Single-residue replacements in a nanobody designed against a Flavobacteriales N-acetyltransferase

The target is an N-acetyltransferase from Flavobacteriales, possibly one domain of the protein, with the sequence: MGNLIINDNTFLRQFEVEIEKDLAKIEYALQDRKIFLTKLIIPSSNSNPDFEETFIREVFEIIKEKNIRIMPTSPQIRKFIKKHKEFKNLLPIGVRL

The starting nanobody, numbered sequentially like the target, is: QVQLVESGGGLVQAGGSLRLSCGASGTTVVLYRMGWYRQASGKQRELVASINSNGRTNYADSVKGRFTISRDNAKNTVYLQMNSLKPEDTAVYYCKAIRLEGRIYDFYWGQGTQVTVSS

In silico complex, binder last:
């Protein structure tokens, strides 16, 4: 149960969600049909303990739609993939967490 | 405020049929990709079926030939017709709406409806 509106800000290379006039962000870099998810920023105004997991999950669903591979260099995103093994197939071949 | 409400779940014997409905309010589903997901106890939520705004469908291998997703944009409703039900279809079924508008992605989930298939 939850609404989530994610803006793909391709100029700043980040996925964004507004929280209380602040932005939650997943910064990324695109290279060679891979998307590097480099940093997760959640503002302190966020009061939803499930927000981080929800945000990462829906970003992965966006990326899955685009048929590109994920390089999860952010610690929080690496932890998410370890917990949610159904997304391991989005990693490039041979990449281990 | 956007809400998705699933209905039509219940207890059914193996081999039986159920039709799930997902009614939307606060938006129209015409521009959305709609999907049904399910989560069995102790398992991860998985995609069952999806239908794009243009009507193109996609199904999980485990339900192909048995389940049919459809949409009625005039009623703002999405359906999942479930035939030849098996005990392994037992799960909570969730409706999901996804809209891509330029670079903006809207995600909405329903609260779920229980489907239990007895042997």
């Amino acid at each position: 149960m939850g609404n989530l509106i994610i803006n793909d800000n391709t100029f700043l290379r980040q996925f964004e969600v507004e929280i209380e006039k602040d932005l939650a962000k997943i910064e990324y870099a695109l290279q060679d049909r891979k998307i590097f998810l480099t940093k997760l920023i959640i503002p302190s105004s966020n009061s939803n303990p499930d927000f981080e997991e929800t945000f990462i999950r829906e970003v992965f669903e966006i990326i899955k739609e685009k048929n590109i591979r994920i390089m999860p260099t952010s610690p929080q995103i690496r932890k998410f993939i370890k917990k949610h093994k159904e997304f391991k197939n989005l990693l490039p071949i041979g990449v281990r967490l | 405020q956007v809400q998705l409400v699933e209905s039509g779940g219940g207890l059914v014997q193996a081999g039986g049929s159920l039709r799930l409905s997902c009614g939307a309010s606060g938006t129209t589903v015409v521009l959305y990709r709609m999907g049904w997901y399910r989560q069995a106890s102790g398992k991860q939520r998985e995609l069952v079926a999806s239908i794009n705004s243009n009507g193109r469908t996609n199904y999980a291998d485990s339900v192909k030939g048995r389940f049919t997703i459809s949409r009625d944009n005039a009623k703002n409703t999405v359906y999942l017709q479930m035939n030849s039900l098996k005990p392994e279809d037992t799960a909570v079924y969730y409706c999901k709406a996804i809209r891509l508008e330029g670079r903006i992605y809207d995600f909405y989930w329903g609260q779920g409806t229980q489907v239990t298939v007895s042997s």

All structures and binding effects described here are inferred by computation rather than observed in experiments.

The first variant changes binder phenylalanine 107 to isoleucine. In CDR3, Phe107 forms a backbone hydrogen bond with target Leu4 and lies against Leu4, Ile6, Glu58 and Ile62. Predicted binding shows a gain over the starting design, and this variant becomes the current lead. Ile107 keeps these contacts except that with Ile62, and binder Trp109 gains a hydrogen bond to the backbone of target Asn3. Isoleucine favors extended backbones, which may suit a segment paired with a target strand.

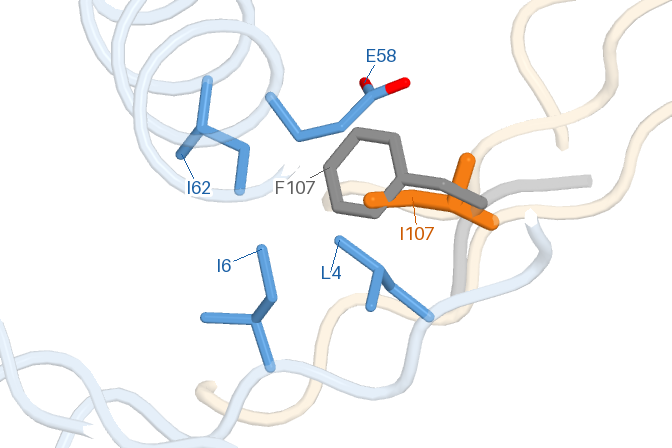
Phenylalanine 107 to isoleucine beside target Leu4, Ile6, Glu58 and Ile62, with the old side chain gray, the new one orange and target residues blue. Dashes in these pictures mark polar contacts in a single prediction; the discussion ignores those that don't recur across predictions.

Binder isoleucine 107 to tyrosine alters the side chain now resting on target Leu4, Ile6 and Glu58. Against the current lead, modelled binding is much weaker. No reliable bound arrangement emerges. Since phenylalanine is accommodated here, the likely difficulty is the added hydroxyl, which lengthens the ring and brings polarity to a largely hydrophobic patch.

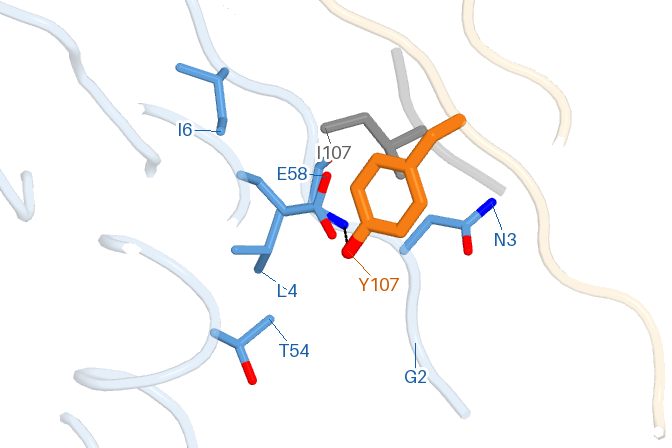
Isoleucine 107 to tyrosine, with nearby target residues including Leu4, Ile6, Thr54 and Glu58.

Changing binder isoleucine 107 to leucine moves the branch point of the side chain that meets target Leu4, Ile6 and Glu58. With leucine in place, the binder is expected to hold the target far more loosely. The backbone bond to Leu4 survives, but the Ile6 contact goes. Binder Trp109 gains a backbone bond with target Gly2, while binder Tyr94 leaves target Met1 and binder Leu100 leaves target Ile62 and Glu65. Shape evidently matters, as the two isomers are similarly hydrophobic.

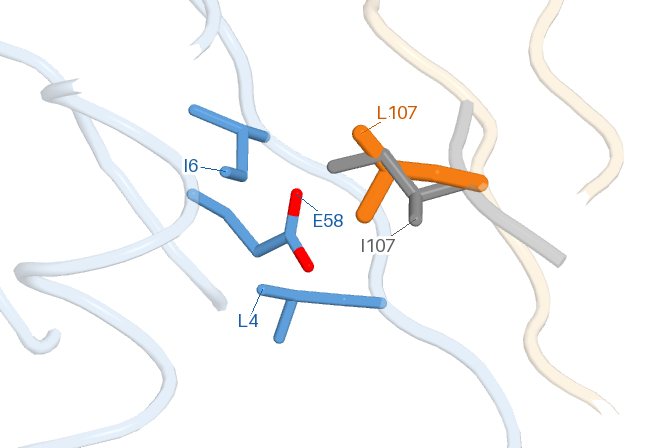
Isoleucine 107 to leucine, with target Leu4, Ile6 and Glu58.

Binder tyrosine 105 to methionine concerns a CDR3 residue that bonds to the backbone of target Ile6 and touches Ile6, Asp8, Ile62 and Lys66. Compared with the current lead, it is predicted to reduce affinity sharply. The complex cannot be modelled with confidence. A flexible thioether probably cannot stand in for a rigid ring spanning the target's strand and helix.

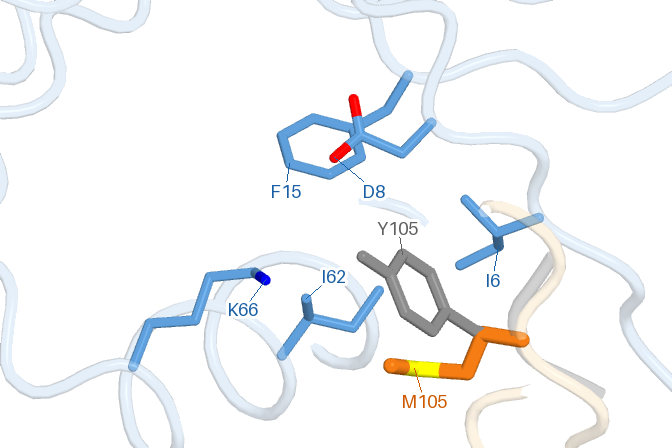
Tyrosine 105 to methionine, with target Ile6, Asp8, Phe15, Ile62 and Lys66.

Binder arginine 103 to isoleucine affects a CDR3 residue that pairs with the backbone of target Asp8, touches Asp8 and Thr10, and hydrogen-bonds to Thr10. The computed result is a large loss of binding relative to the current lead. Ile103 retains the Asp8 interactions but not those with Thr10. Binder Tyr94 also loses target Met1, and binder Trp109 its bond to target Asn3. The lost contacts need not be the cause, since a bulky branch beside the backbone could itself disturb the loop.

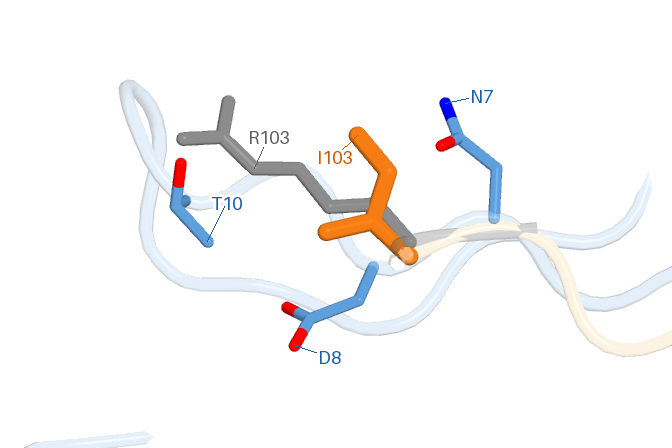
Arginine 103 to isoleucine, with target Asn7, Asp8 and Thr10.

Binder asparagine 52 to glycine removes a CDR2 side chain that only grazes target Glu65. Set against the current lead, predicted binding is about equivalent, and the replacement is not kept. Gly52 has no persistent contact with the target, suggesting that this peripheral position contributes little.

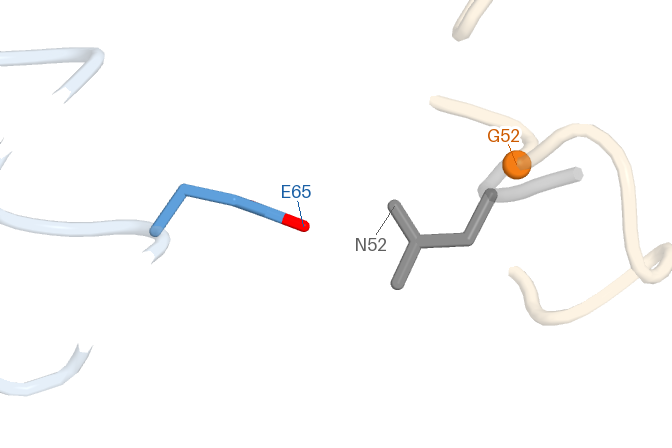
Asparagine 52 to glycine, with target Glu65.

Binder isoleucine 104 to aspartate places a charge where the CDR3 side chain rests against target Asn7. Carrying aspartate, the binder is predicted to bind much more loosely than the current lead. Asp104 does hydrogen-bond to Asn7. That bond probably fails to repay the loss of nonpolar packing, and aspartate is also poorly suited to a strand.

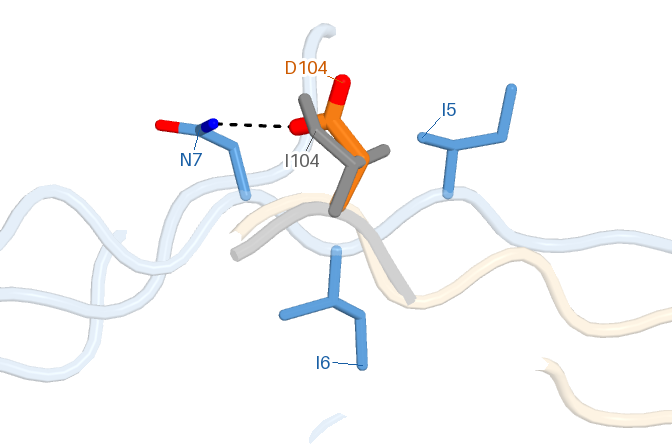
Isoleucine 104 to aspartate, with target Ile5, Ile6 and Asn7.

Binder lysine 96 to threonine, at the base of CDR3, replaces the salt-bridge partner of target Glu58. Relative to the current lead, it is expected to lower affinity greatly. The variant has no dependable placement on the target. Short, neutral threonine presumably leaves the acidic helix without a needed countercharge.

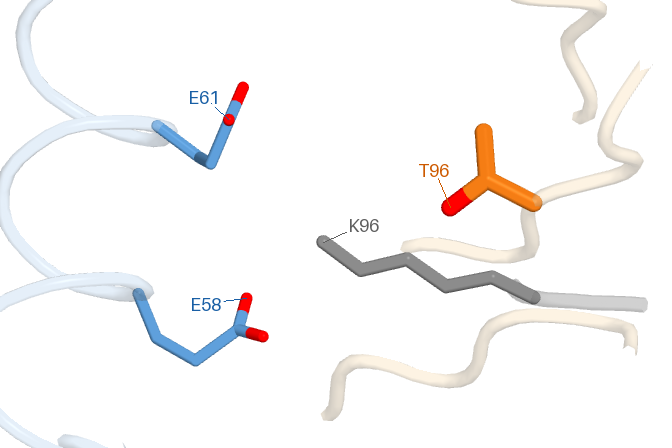
Lysine 96 to threonine, with target Glu58 and Glu61.

Binder leucine 100 to proline alters a CDR3 residue lying against target Ile62 and Glu65. The modelled outcome is a loss of binding relative to the current lead. Pro100 makes no lasting target contact, and binder Tyr105 slips from target Ile6 and Asp8, although binder Gln44 reaches target His84. Proline restricts the backbone and may reshape the loop that presents Tyr105.

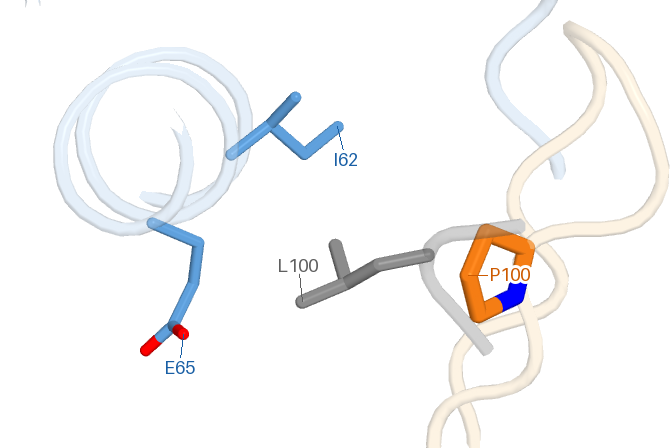
Leucine 100 to proline, with target Ile62 and Glu65.

Binder arginine 33 to glycine removes a CDR1 side chain that leans on target Glu65 and forms a salt bridge with it. Versus the current lead, computed binding is far weaker. The model yields no trustworthy complex. The missing charge pair is a likely cause, perhaps compounded by glycine's flexibility.

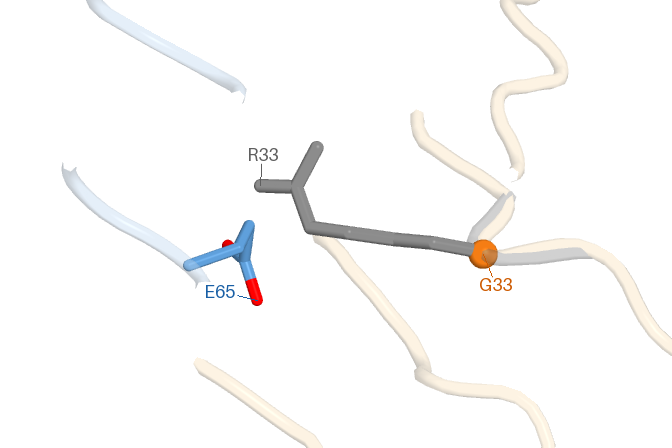
Arginine 33 to glycine near target Glu65, with the variant superimposed on the earlier design's pose.

Binder tyrosine 105 to serine shrinks the residue touching target Ile6, Asp8, Ile62 and Lys66. With serine here, the binder is expected to bind far less tightly than the current lead. Its position on the target is uncertain. Serine retains a hydroxyl but seems to lack the reach and surface needed to meet the helix.

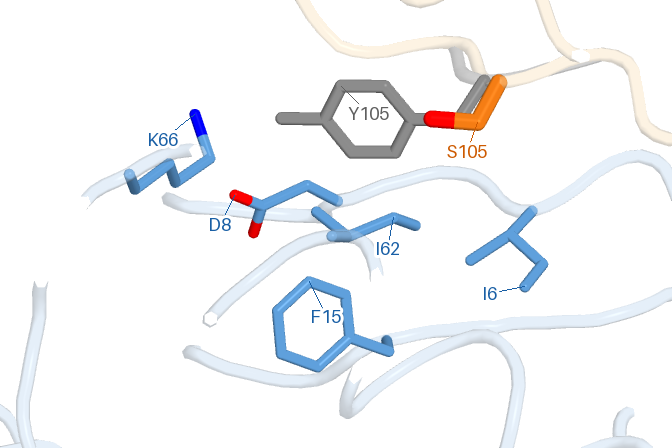
Tyrosine 105 to serine, with target Ile6, Asp8, Phe15, Ile62 and Lys66.

Binder arginine 33 to alanine leaves a methyl group in place of the side chain paired with target Glu65. Compared with the current lead, it is predicted to reduce affinity. Ala33 has no stable target contact, binder Leu100 loses target Ile62 and Glu65, and binder Tyr105 loses its packing with target Ile6. Both replacements at position 33 point to the value of the salt bridge, and the milder loss here may reflect alanine's firmer backbone.

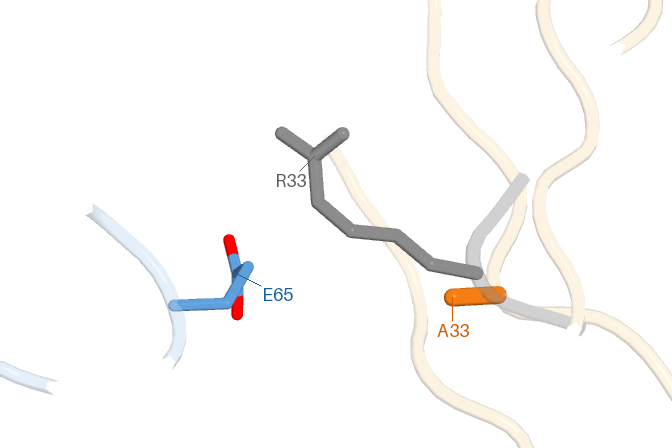
Arginine 33 to alanine, with target Glu65.

Binder isoleucine 107 to arginine brings a positive charge to the site beside target Leu4, Ile6 and Glu58. Predicted binding shows a large loss against the current lead. No well-defined complex results. Although glutamates are nearby, the hydrophobic residues probably make this a poor place for a long, charged side chain.

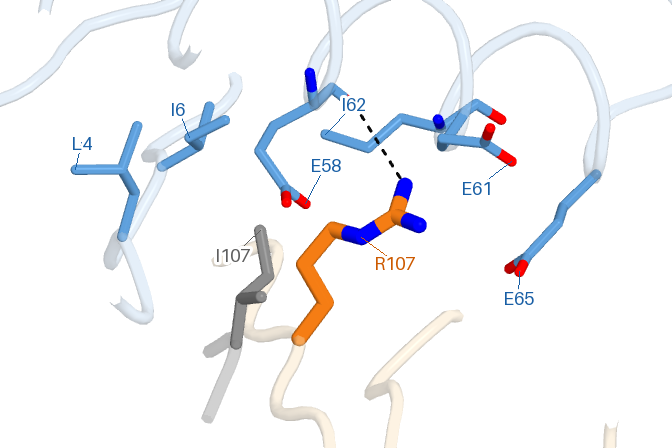
Isoleucine 107 to arginine, with target Leu4, Ile6, Glu58, Glu61, Ile62 and Glu65.

Binder tyrosine 105 to lysine exchanges the ring contacting target Ile6, Asp8, Ile62 and Lys66 for a basic chain. Against the current lead, modelled binding is much weaker. The binder cannot be placed reliably. Like methionine and serine, lysine lacks the flat aromatic surface this site appears to need, and target Lys66 may also repel it.

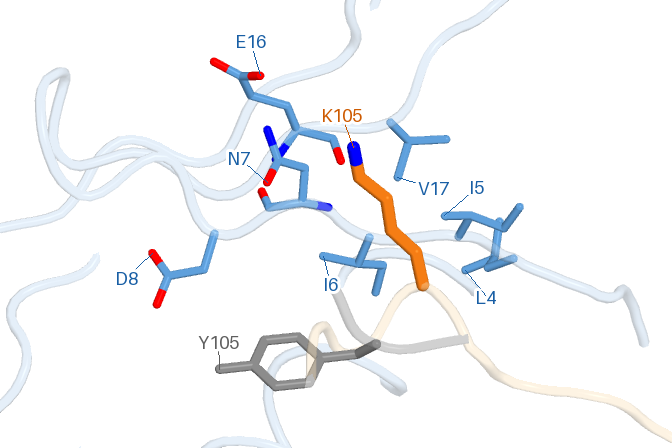
Tyrosine 105 to lysine, overlaid on the earlier design's pose, with target residues including Ile6, Asn7 and Asp8.

Binder isoleucine 107 to asparagine puts an amide where the side chain meets target Leu4, Ile6 and Glu58. With this replacement, the binder is predicted to bind far more loosely than the current lead. The bound geometry is unresolved. Burying a polar group against leucine and isoleucine would probably cost hydration with little in return.

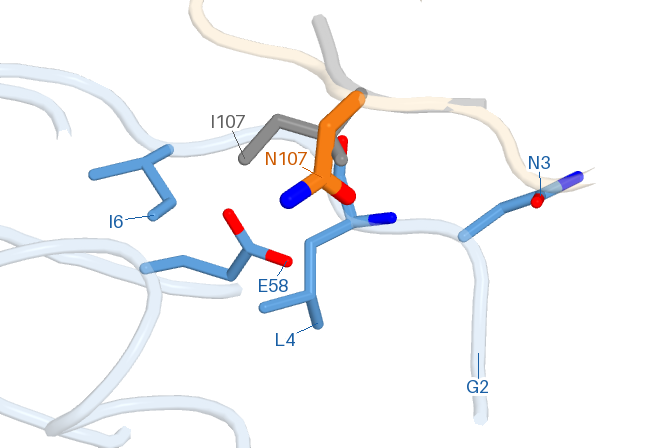
Isoleucine 107 to asparagine, overlaid on the earlier design's pose, with target Gly2, Asn3, Leu4, Ile6 and Glu58.

Binder isoleucine 107 to tryptophan enlarges the side chain that sits against target Leu4, Ile6 and Glu58. Compared with the current lead, it is expected to cut affinity severely. No convincing complex is obtained. The indole may be too large for a space that admits phenylalanine.

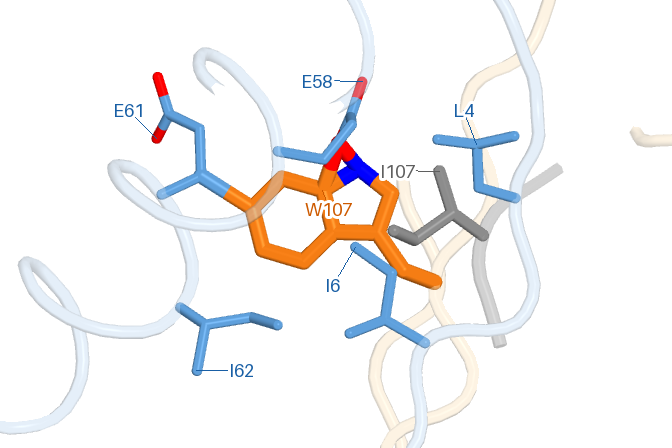
Isoleucine 107 to tryptophan, with target Leu4, Ile6, Glu58, Glu61 and Ile62.

Binder aspartate 106 to serine changes a CDR3 residue that only brushes target Leu4 and Ile5. The computed result is a gain in binding, and this variant, which retains Ile107, becomes the current lead. Ser106 touches the same residues just as lightly. Binder Gln44 gains contact with target Glu86, while binder Leu100 leaves target Ile62 and Glu65 and binder Tyr105 no longer packs against target Ile6. These contacts do not readily explain the gain, though removing a charge beside hydrophobic residues may help.

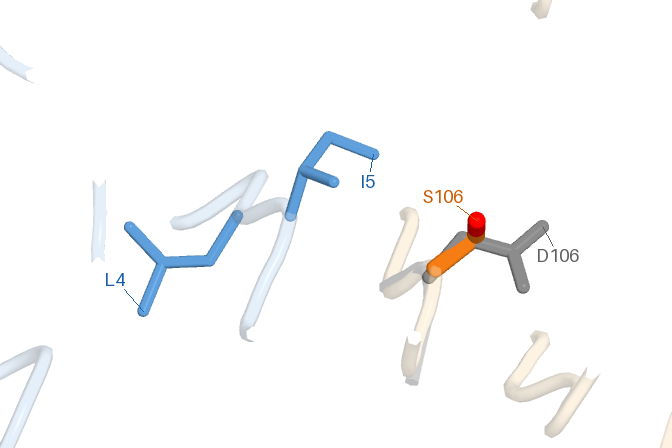
Aspartate 106 to serine, with target Leu4 and Ile5.

Binder isoleucine 104 to valine shortens the side chain resting on target Asn7. Versus the current lead, now carrying Ser106, predicted binding is about equivalent, and Ile104 is retained. Val104 still contacts Asn7. Taken with the aspartate variant, this suggests that a branched, nonpolar residue matters more than its exact length.

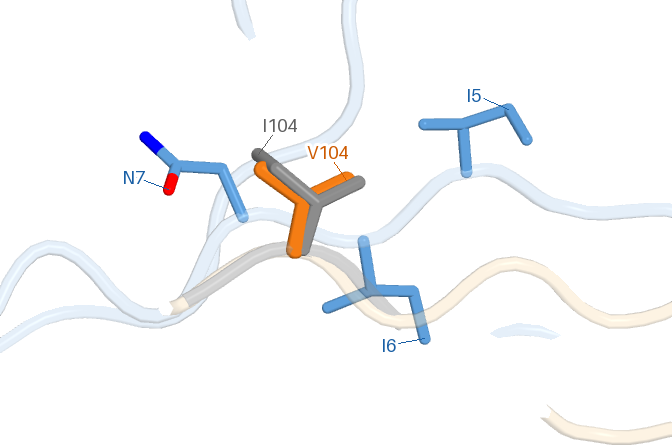
Isoleucine 104 to valine, with target Ile5, Ile6 and Asn7.

Binder arginine 103 to glycine removes a side chain touching target Asp8 and Thr10 from a residue whose backbone pairs with Asp8. With glycine in place, the binder is expected to bind about as well as the current lead, which stays unchanged. Gly103 keeps only the backbone bond. The arginine side chain therefore seems dispensable, and the loss with isoleucine, tested before Ser106 was introduced, more likely reflects that residue's shape.

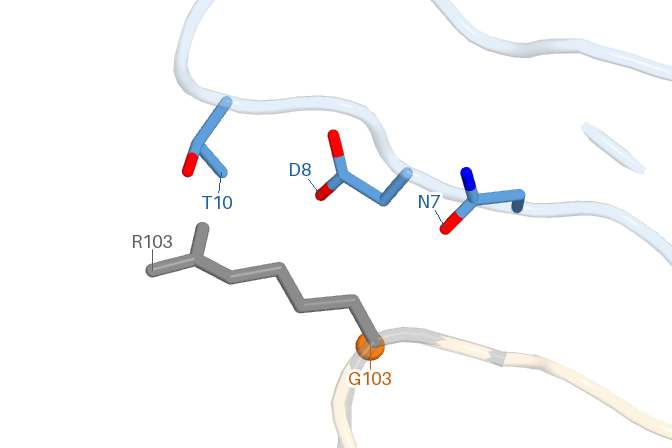
Arginine 103 to glycine, with target Asn7, Asp8 and Thr10.

The best design overall combines phenylalanine 107 to isoleucine with aspartate 106 to serine. It is predicted to bind far better than the starting nanobody, with a confidently modelled interface, and its sequence is: QVQLVESGGGLVQAGGSLRLSCGASGTTVVLYRMGWYRQASGKQRELVASINSNGRTNYADSVKGRFTISRDNAKNTVYLQMNSLKPEDTAVYYCKAIRLEGRIYSIYWGQGTQVTVSS

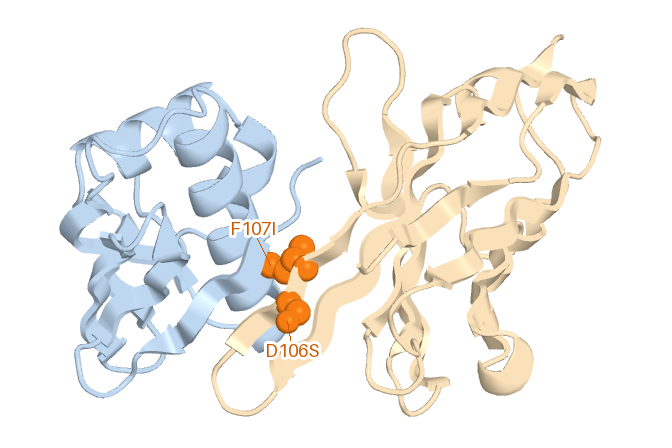
The whole final complex, with the target pale blue, the binder pale orange and the side chains that differ from the start as orange spheres.

For this target, the predictions favor a CDR3 that runs alongside the N-terminal strand, with binder positions 103, 105 and 107 bonding to the backbones of target Asp8, Ile6 and Leu4. Position 107 does best with isoleucine and accommodates phenylalanine, whereas leucine, tyrosine, tryptophan, asparagine and arginine are all strongly disfavored. Position 105 favors tyrosine, which in the final model touches target Ile62 and hydrogen-bonds to Lys66, over methionine, serine or lysine. The predictions also favor keeping binder Lys96 and Arg33 as positive partners for Glu58 and Glu65 on the target helix. Binder Tyr108 and Trp109, which were not varied, meet the target's N-terminal residues, with Trp109 also bonding to Glu58.

Among the supporting binder positions, the models prefer isoleucine or valine to aspartate at 104, and serine to aspartate at 106. Positions 52 and 103 can lose their side chains with little predicted effect, but isoleucine at 103 and proline at 100 are best avoided, probably because they disturb the loop that presents the paired backbone.